How can a binder grip a surface that mixes charged side chains with exposed rings? This site on dihydroorotate dehydrogenase from Ignicoccus spans helices, strands and loops, with many acidic residues set among prolines and aromatics. Covering nonpolar surface is usually favorable, but stripping water from a charge is costly unless a new partner takes its place.

Target sequence: MIIISTLPNREDAKKIARTLVEKRLVACAWVLGEIQSFYIWKDQLQEDEETVLVLKVPKEKASEAINELRNLHPYEVPEIIAVEADYVLPEYLKWAKEVCEK

The binder is a nanobody, starting as: EVQLVESGGGLVQPGGSLRLSCVGSGRASRFRAMGWYRQAPGQEPEFLARIYGKDVTFYADSVKGRFTISRDLAKSTVYLQMDYLKPEDTAVYYCNAYTGRRAGQAWGQGTQVTVSS

Predicted complex (target, then binder):
Amino acid sequence: MIIISTLPNREDAKKIARTLVEKRLVACAWVLGEIQSFYIWKDQLQEDEETVLVLKVPKEKASEAINELRNLHPYEVPEIIAVEADYVLPEYLKWAKEVCEK
Amino acid sequence: EVQLVESGGGLVQPGGSLRLSCVGSGRASRFRAMGWYRQAPGQEPEFLARIYGKDVTFYADSVKGRFTISRDLAKSTVYLQMDYLKPEDTAVYYCNAYTGRRAGQAWGQGTQVTVSS
Repeated sequence: MIIISTLPNREDAKKIARTLVEKRLVACAWVLGEIQSFYIWKDQLQEDEETVLVLKVPKEKASEAINELRNLHPYEVPEIIAVEADYVLPEYLKWAKEVCEK
Repeated sequence: EVQLVESGGGLVQPGGSLRLSCVGSGRASRFRAMGWYRQAPGQEPEFLARIYGKDVTFYADSVKGRFTISRDLAKSTVYLQMDYLKPEDTAVYYCNAYTGRRAGQAWGQGTQVTVSS
């Protein structure tokens, strides 16, 4: 599973990434640099700078990882989108499952 | 509407301690992360600490080891314990929360902390 979220800044994203990996809820986390986001909130166009967080997690841990991400997330209505992978290199998948089972 | 109210500021001698509180009303109890900032006259606001969820915390280097952020989720209250206070800690202290996406933020009106002899 790949879980995608956005955060208000790089430091929040790094703190959350570190926390989720340390808890072994995710195998790996990327913090991708600043993006520009465009969306409607309360009928007004918003233009924000945000930081992308990408989590790689075995399917068996995905619900737990999403729940903890929601609990840590600074936004009231956070973006959290999960995508299932069609293919994962077997050796990578084995490693990912092992680190999340400890 | 979301309102945040800080309290617990005051005058304290160097080396002393204070505990600030931030009480939320309205939708504040739904916030997941809360932060503390301070601003001295003529200065830009300075980030101090943030608490994520129940007990995951992050501190600015300037206050690490002296300040402790905590919360009581049931009371919609966030605390800042400030120990070993110095004259340079003198400022107005604000709590802050996001109220949706980044563009929506709630700020309190501030509580004055003065550290002097």

Nothing here is measured in a lab: the structures are computed, and each effect is judged from a model's rating of the interface. Each mutant is built on the template, meaning the best design so far. Numbering is sequential along each chain and follows no antibody scheme. Residues belong to the binder unless marked as the target's, and CDR1, CDR2 and CDR3 are its variable loops.

## Mutant 1

In CDR3, T99 grazes target W41 and E76, G100 pairs its backbone with that of target E76, and R102 hydrogen-bonds to the backbone of target P8 and E49. What does T99L/G100Y/R102F do?

Prediction: The mutant ranks lower, and the starting design remains the template. No reliable pose emerges. Phenylalanine cannot make arginine's side-chain hydrogen bonds, and tyrosine may crowd the backbone pairing, but neither effect is isolated.

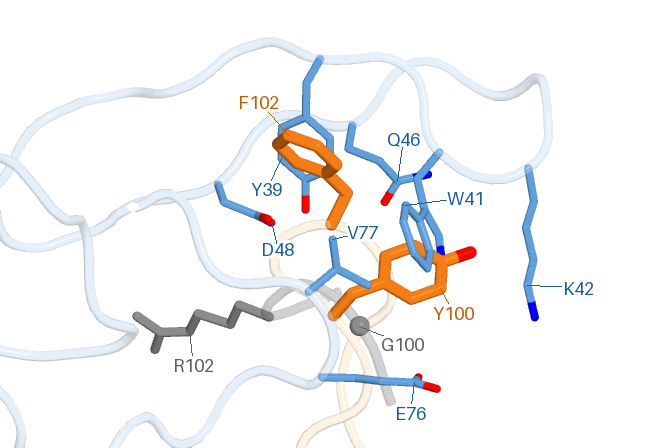
R102F and G100Y overlaid on the template's pose, with old side chains gray, new ones orange, and target residues, including Y39, W41 and E76, blue. Throughout, dashed lines are the polar contacts of just the one model drawn; only those that persist from model to model count as bonds in the text.

## Mutant 2

The backbone of T57 in CDR2 hydrogen-bonds to target K15. R101 lies against target Y39 and forms a salt bridge with target E50, while R102 contacts target P8, D48 and Y75. How does T57W/R101F/R102K fare?

Prediction: The modelled interaction gets far weaker, with no trustworthy placement. Added bulk at 57 or lost charge at 101 could be responsible.

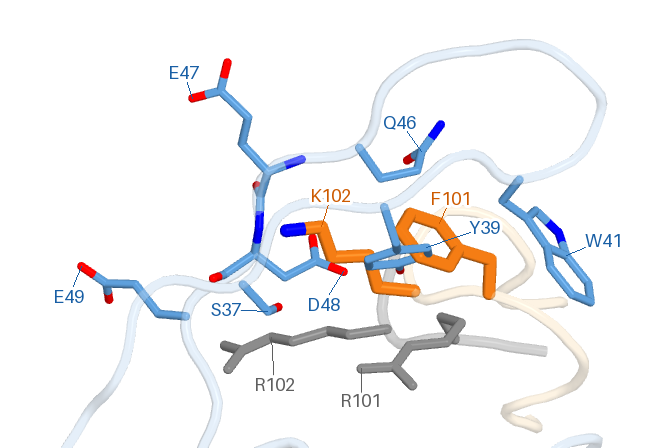
R102K and R101F overlaid on the template's pose, near target Y39, W41 and D48.

## Mutant 3

R102 donates hydrogen bonds to the target's backbone, and its neighbor A103 rests on target Q46. What follows from R102P/A103S?

Prediction: The predicted effect is negative, and the pose is uncertain. Proline removes a charged donor and restricts the loop, which plausibly matters more than serine's added hydroxyl.

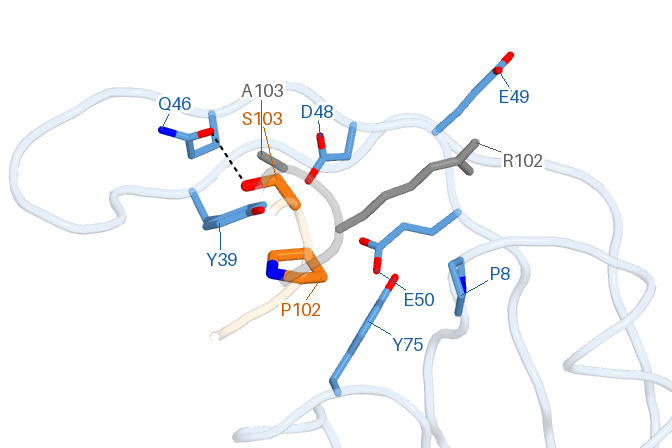
R102P and A103S with target P8, Q46, E49 and Y75.

## Mutant 4

R27 in CDR1 forms a salt bridge with target E76 but also lies near the like-charged target K42. F58 in CDR2 leans on target E11. Does R27E/F58Y help or hurt?

Prediction: It ranks lower and cannot be placed reliably. Repulsion from target E76 may outweigh any attraction to target K42, though the new hydroxyl at 58 could also contribute.

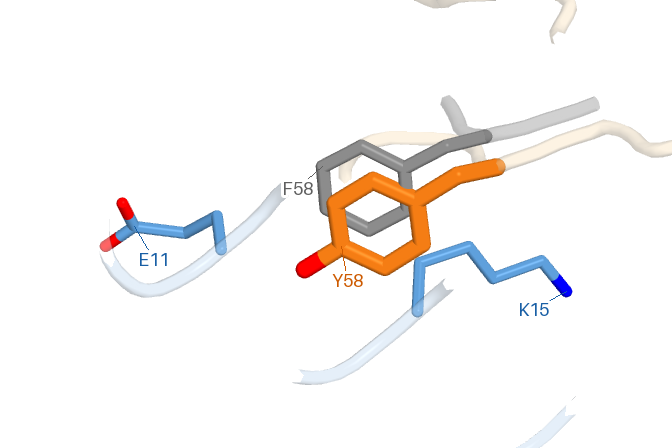
F58Y beside target E11 and K15.

## Mutant 5

Y52 in CDR2 hydrogen-bonds to target D12 and fits against target K15, I16 and L72. R102 still holds the backbone of target P8 and E49. What is the effect of Y52K/R102L?

Prediction: The mutant ranks far lower, without a dependable pose. Lysine would bring a charge to a partly nonpolar patch beside target K15, and leucine gives up the hydrogen bonds at 102. Either could be costly.

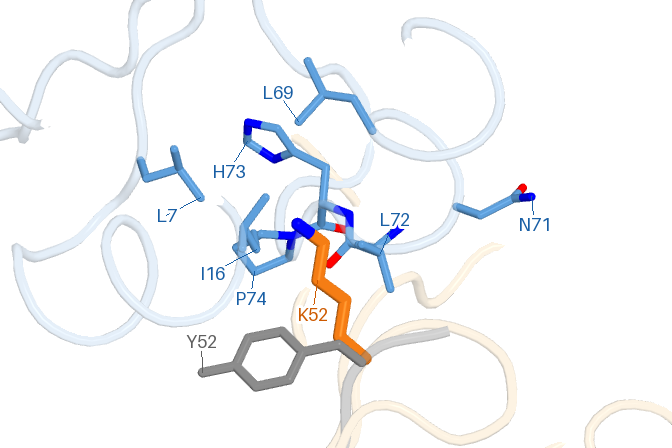
Y52K overlaid on the template's pose, near target I16, L72 and P74.

## Mutant 6

Y52 covers the helical patch around target D12 and I16, and R101 pairs with target E50. What happens when Y52L/R101G shrinks both side chains?

Prediction: The modelled interaction gets stronger, and this mutant becomes the template. L52 meets target K15 and I16, while G101 makes only glancing contact. Elsewhere, S29 gains a hydrogen bond to target E76, R32 bonds to the backbone of target R70 and H73, and R102 releases target P8 and E49. The gain may come from this wider rearrangement, since both changed residues lose interactions.

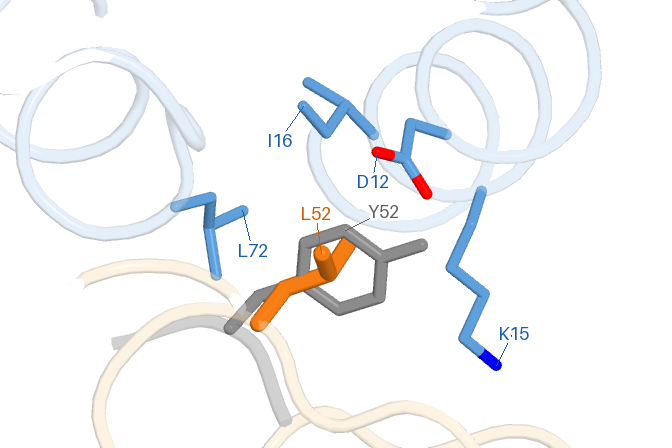
Y52L among target D12, K15, I16 and L72.

## Mutant 7

Y98 in CDR3 sits against the rings of target P8, P74 and Y75, and G101 brushes target W41 and V77. How does Y98R/G101P compare with the new template?

Prediction: The predicted effect is strongly negative, and no clear pose results. Arginine probably suits the cluster of rings less than tyrosine does, and proline may forbid a bend that glycine allows.

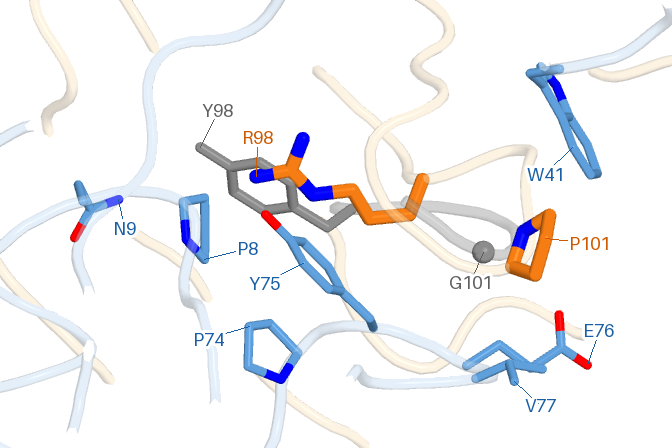
G101P and Y98R with target P8, W41, P74 and Y75.

## Mutant 8

With G101 scarcely in contact, R102 now hydrogen-bonds to target T6 and forms salt bridges with target E50 and E79. What does G101R/R102K do to this arrangement?

Prediction: The mutant ranks higher, and both changes are carried forward. R101 takes over the contacts with target T6, E50 and E79, lying along target Y39 and Y75. K102 bonds to the backbone of target P8 and E49, and G100 adds a backbone bond to target V77. The likely advantage is that two basic side chains fill neighboring sites, where a lone arginine could occupy only one.

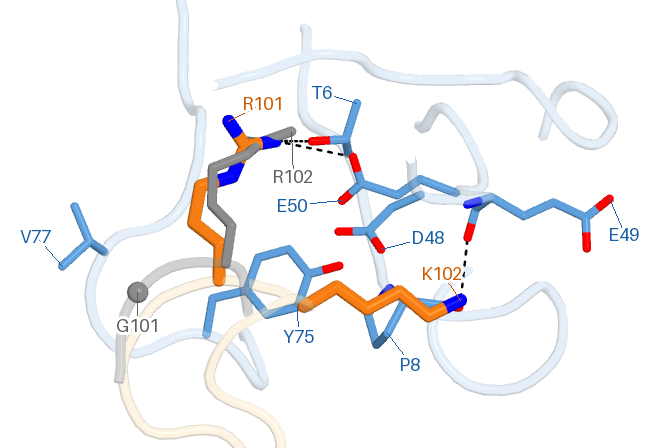
R102K and G101R with target T6, P8, E49, E50 and Y75.

## Mutant 9

R50 in CDR2 forms a salt bridge with target D12, and L52 touches target K15, I16 and L72. Where does R50P/L52I rank?

Prediction: It ranks far lower, with no convincing pose. Proline removes the salt bridge and may distort the start of CDR2. Isoleucine's branching near the backbone could add to the cost.

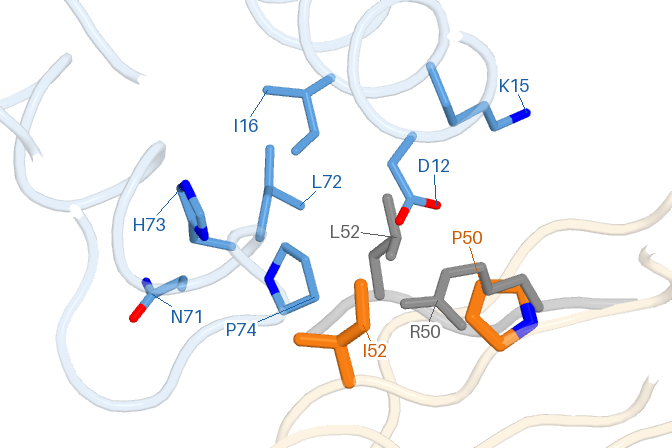
L52I and R50P near target D12, K15, I16 and L72.

## Mutant 10

R32 in CDR1 bonds to the backbone of target R70 and contacts target P74 and Y75. R101 reaches the acidic pair, target E50 and E79. What comes of R32N/R101L?

Prediction: The modelled interaction weakens. N32 bonds to the backbone of target R70 and H73, while L101 settles on target W41 and V77. K102 leaves target P8 and D48 to pair with target E50. This suggests that the lysine covers for the missing arginine at the expense of its own site.

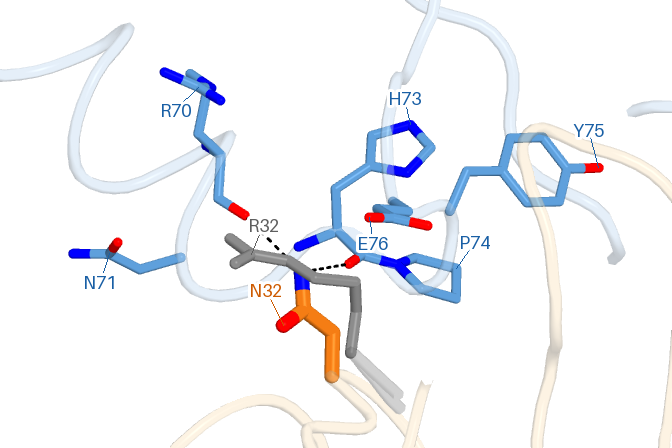
R32N with target R70, H73 and P74.

## Mutant 11

Y98 rests on the target's ring cluster, G100 pairs with the backbone of target E76 and V77, and R101 engages the target's acidic pair. How does Y98E/G100R/R101E perform?

Prediction: The predicted effect is large and negative, leaving the pose unresolved. Glutamate at 101 would face like charges, while the other changes probably disturb ring packing and backbone pairing.

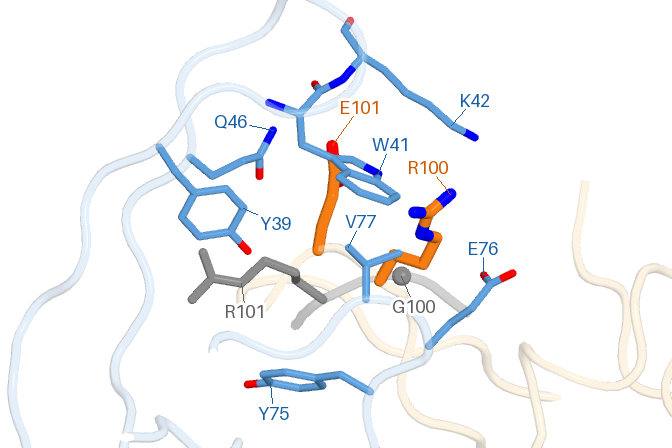
R101E and G100R overlaid on the template's pose, near target Y39, W41 and E76.

## Mutant 12

R101 forms salt bridges with target E50 and E79, and K102 bonds to the backbone of target P8 and E49. What if R101L/K102P makes both nonpolar?

Prediction: The mutant ranks far below the template. Both new residues lie against target W41, and G100 loses its backbone bonds. Y98 gains a hydrogen bond to target N9, apparently too little to offset the loop's lost polar anchors.

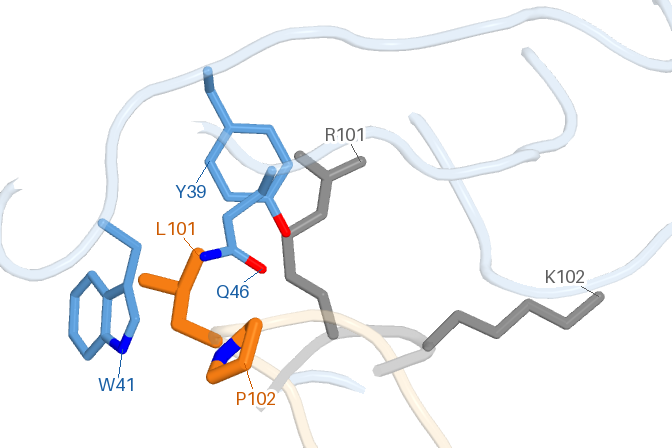
K102P and R101L near target Y39, W41 and Q46, with the template overlaid on the mutant's pose.

## Mutant 13

G53 in CDR2 lightly contacts target N71 and L72, and G104 in CDR3 skims target W41. What does adding side chains through G53I/G104E do?

Prediction: The modelled interaction gets much weaker, and the binder has no reliable placement. The sparse contacts do not explain this, though these glycines may provide clearance or unusual backbone angles.

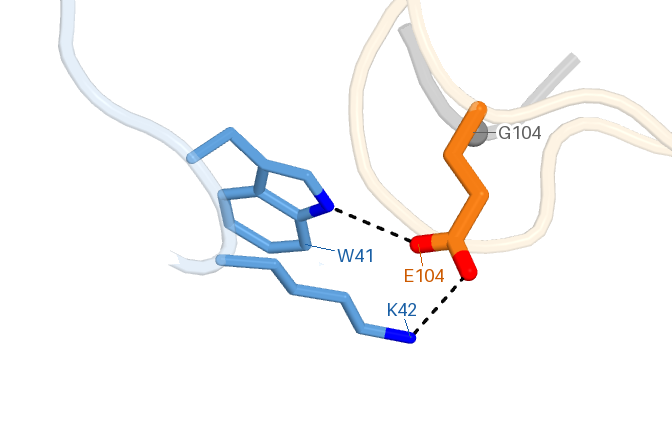
G104E beside target W41 and K42.

## Mutant 14

L52 contacts target K15, I16 and L72, F58 covers target E11, D12 and K15, and Y98 meets target P8, P74 and Y75. What is expected of L52I/F58Y/Y98R?

Prediction: It ranks far lower, with no settled pose. Y98R is the most drastic change chemically and a reasonable suspect. However, each of these changes has appeared in an earlier lower-ranking mutant, and none has been tested alone.

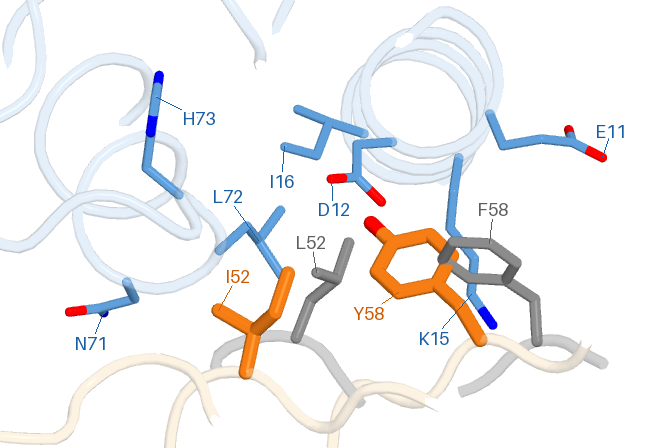
L52I and F58Y with target E11, K15, I16 and L72.

## Mutant 15

R101 occupies the site at target E50 and E79, and K102 lies against target P8, D48 and Y75. Which way does R101G/K102P move the ranking?

Prediction: The mutant ranks lower. G101 only grazes target Y75, while P102 contacts target Y39, E50 and Y75 without offering a charge. Glycine at 101 was probably tolerated in mutant 6 because R102 could supply the salt bridges, which proline cannot.

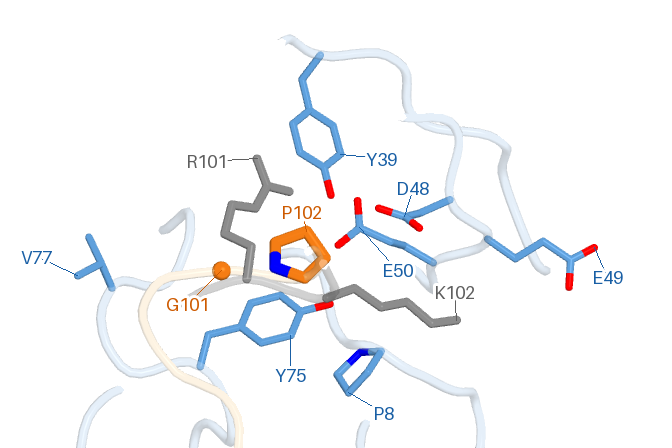
K102P and R101G with target Y39, E50 and Y75.

## Mutant 16

The ring of Y98 touches target P8, P74 and Y75, and R101 bonds to target T6, E50 and E79. What results from Y98F/R101L?

Prediction: The predicted effect is negative. F98 keeps the same partners, but L101 turns to target W41 and V77. G100 loses its backbone pairing and K102 its bond to target P8, although R32 gains hydrogen bonds. With ring packing preserved, R101L is the likelier cause.

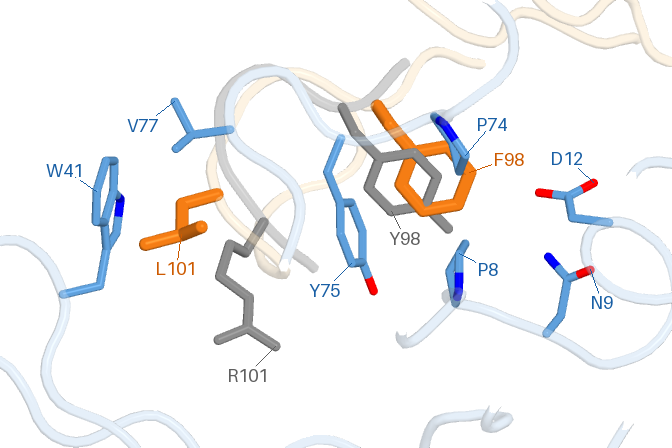
R101L and Y98F with target P8, W41, P74 and V77.

## Mutant 17

T99 only just reaches target E76. A103 nestles among target Y39, W41 and Q46, and its backbone hydrogen-bonds to that tyrosine. How do the larger side chains of T99R/A103L fare?

Prediction: The modelled interaction gets weaker. R99 finds no lasting partner, and L103 merely brushes target W41. Despite new bonds from R32 and Y98, the G100 pairing and the K102 bond to target P8 disappear, suggesting that extra bulk displaces CDR3.

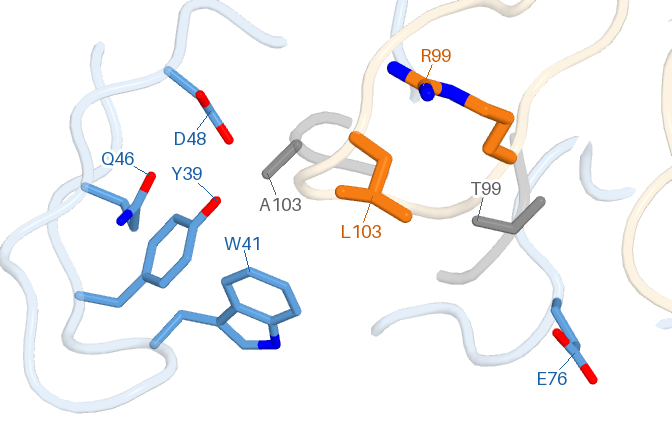
A103L and T99R near target Y39, W41, Q46 and E76.

## Mutant 18

F31 in CDR1 has no consistent contact with the target. L52 touches target K15, I16 and L72, and F58 lies over target E11, D12 and K15. What does F31I/L52Y/F58L bring?

Prediction: The mutant ranks higher and becomes the template. Y52 restores the hydrogen bond to target D12, L58 retains contact with target E11, and I31 grazes target P74. V56 also gains contact with target T19. Tyrosine's ring and hydroxyl plausibly suit this mixed patch, but mutant 6 improved while removing them, so the benefit may depend on context or on the other changes.

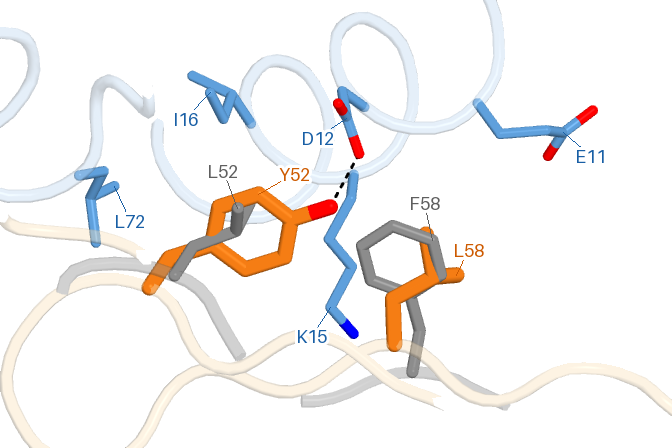
L52Y and F58L with target E11, D12, K15, I16 and L72.

## Mutant 19

R50 pairs with target D12, the T57 backbone bonds to target K15, and K102 bonds to the backbone of target P8 and E49. What is the effect of R50E/T57S/K102R?

Prediction: The predicted effect is strongly negative, with no credible pose, so the template stands. Reversing the charge opposite target D12 is the likeliest cause, since the other changes are conservative and earlier templates accommodate R102.

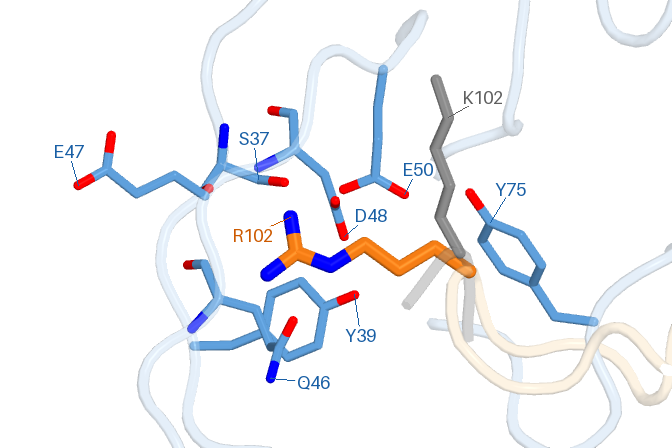
K102R overlaid on the template's pose, near target Y39, D48, E50 and Y75.

## What the target wants

The best design is mutant 18, which ranks far higher than the start and differs from it by F31I/F58L/R102K.

Final sequence: EVQLVESGGGLVQPGGSLRLSCVGSGRASRIRAMGWYRQAPGQEPEFLARIYGKDVTLYADSVKGRFTISRDLAKSTVYLQMDYLKPEDTAVYYCNAYTGRKAGQAWGQGTQVTVSS

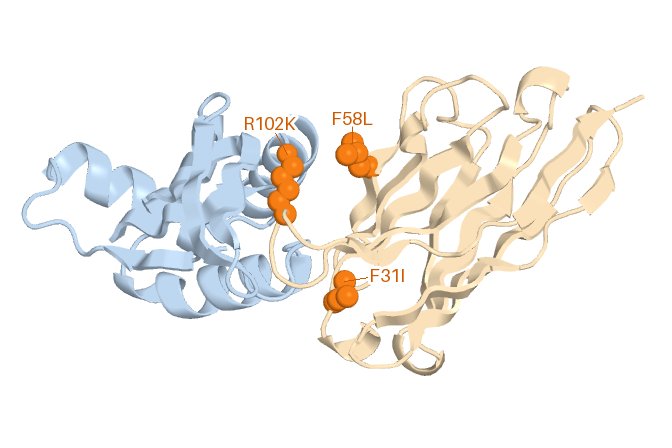
The whole final complex, with the target pale blue, the binder pale orange and the side chains changed by F31I/F58L/R102K as orange spheres.

The predictions favor a CDR3 with two adjacent basic side chains: R101 for target E50 and E79, and K102 for the backbone of target P8 and E49. Around them, they favor an aromatic ring at 98 against target P8, P74 and Y75, glycine at 100 for backbone pairing with target E76 and V77, and a small alanine at 103 against target Y39, W41 and Q46.

In the other loops, the favored design keeps R27 opposite target E76 and R50 opposite target D12. Position 52 takes tyrosine or leucine against target K15, I16 and L72, with nonpolar support from V56 and L58.

The predictions disfavor reversing the charge at 27, 50 or 101, leaving both 101 and 102 uncharged, placing a charge at 52 or 98, introducing proline at 50, 101 or 102, and enlarging the small residues at 53, 100, 103 or 104. Because every mutant combines changes, these preferences for individual positions remain inferences.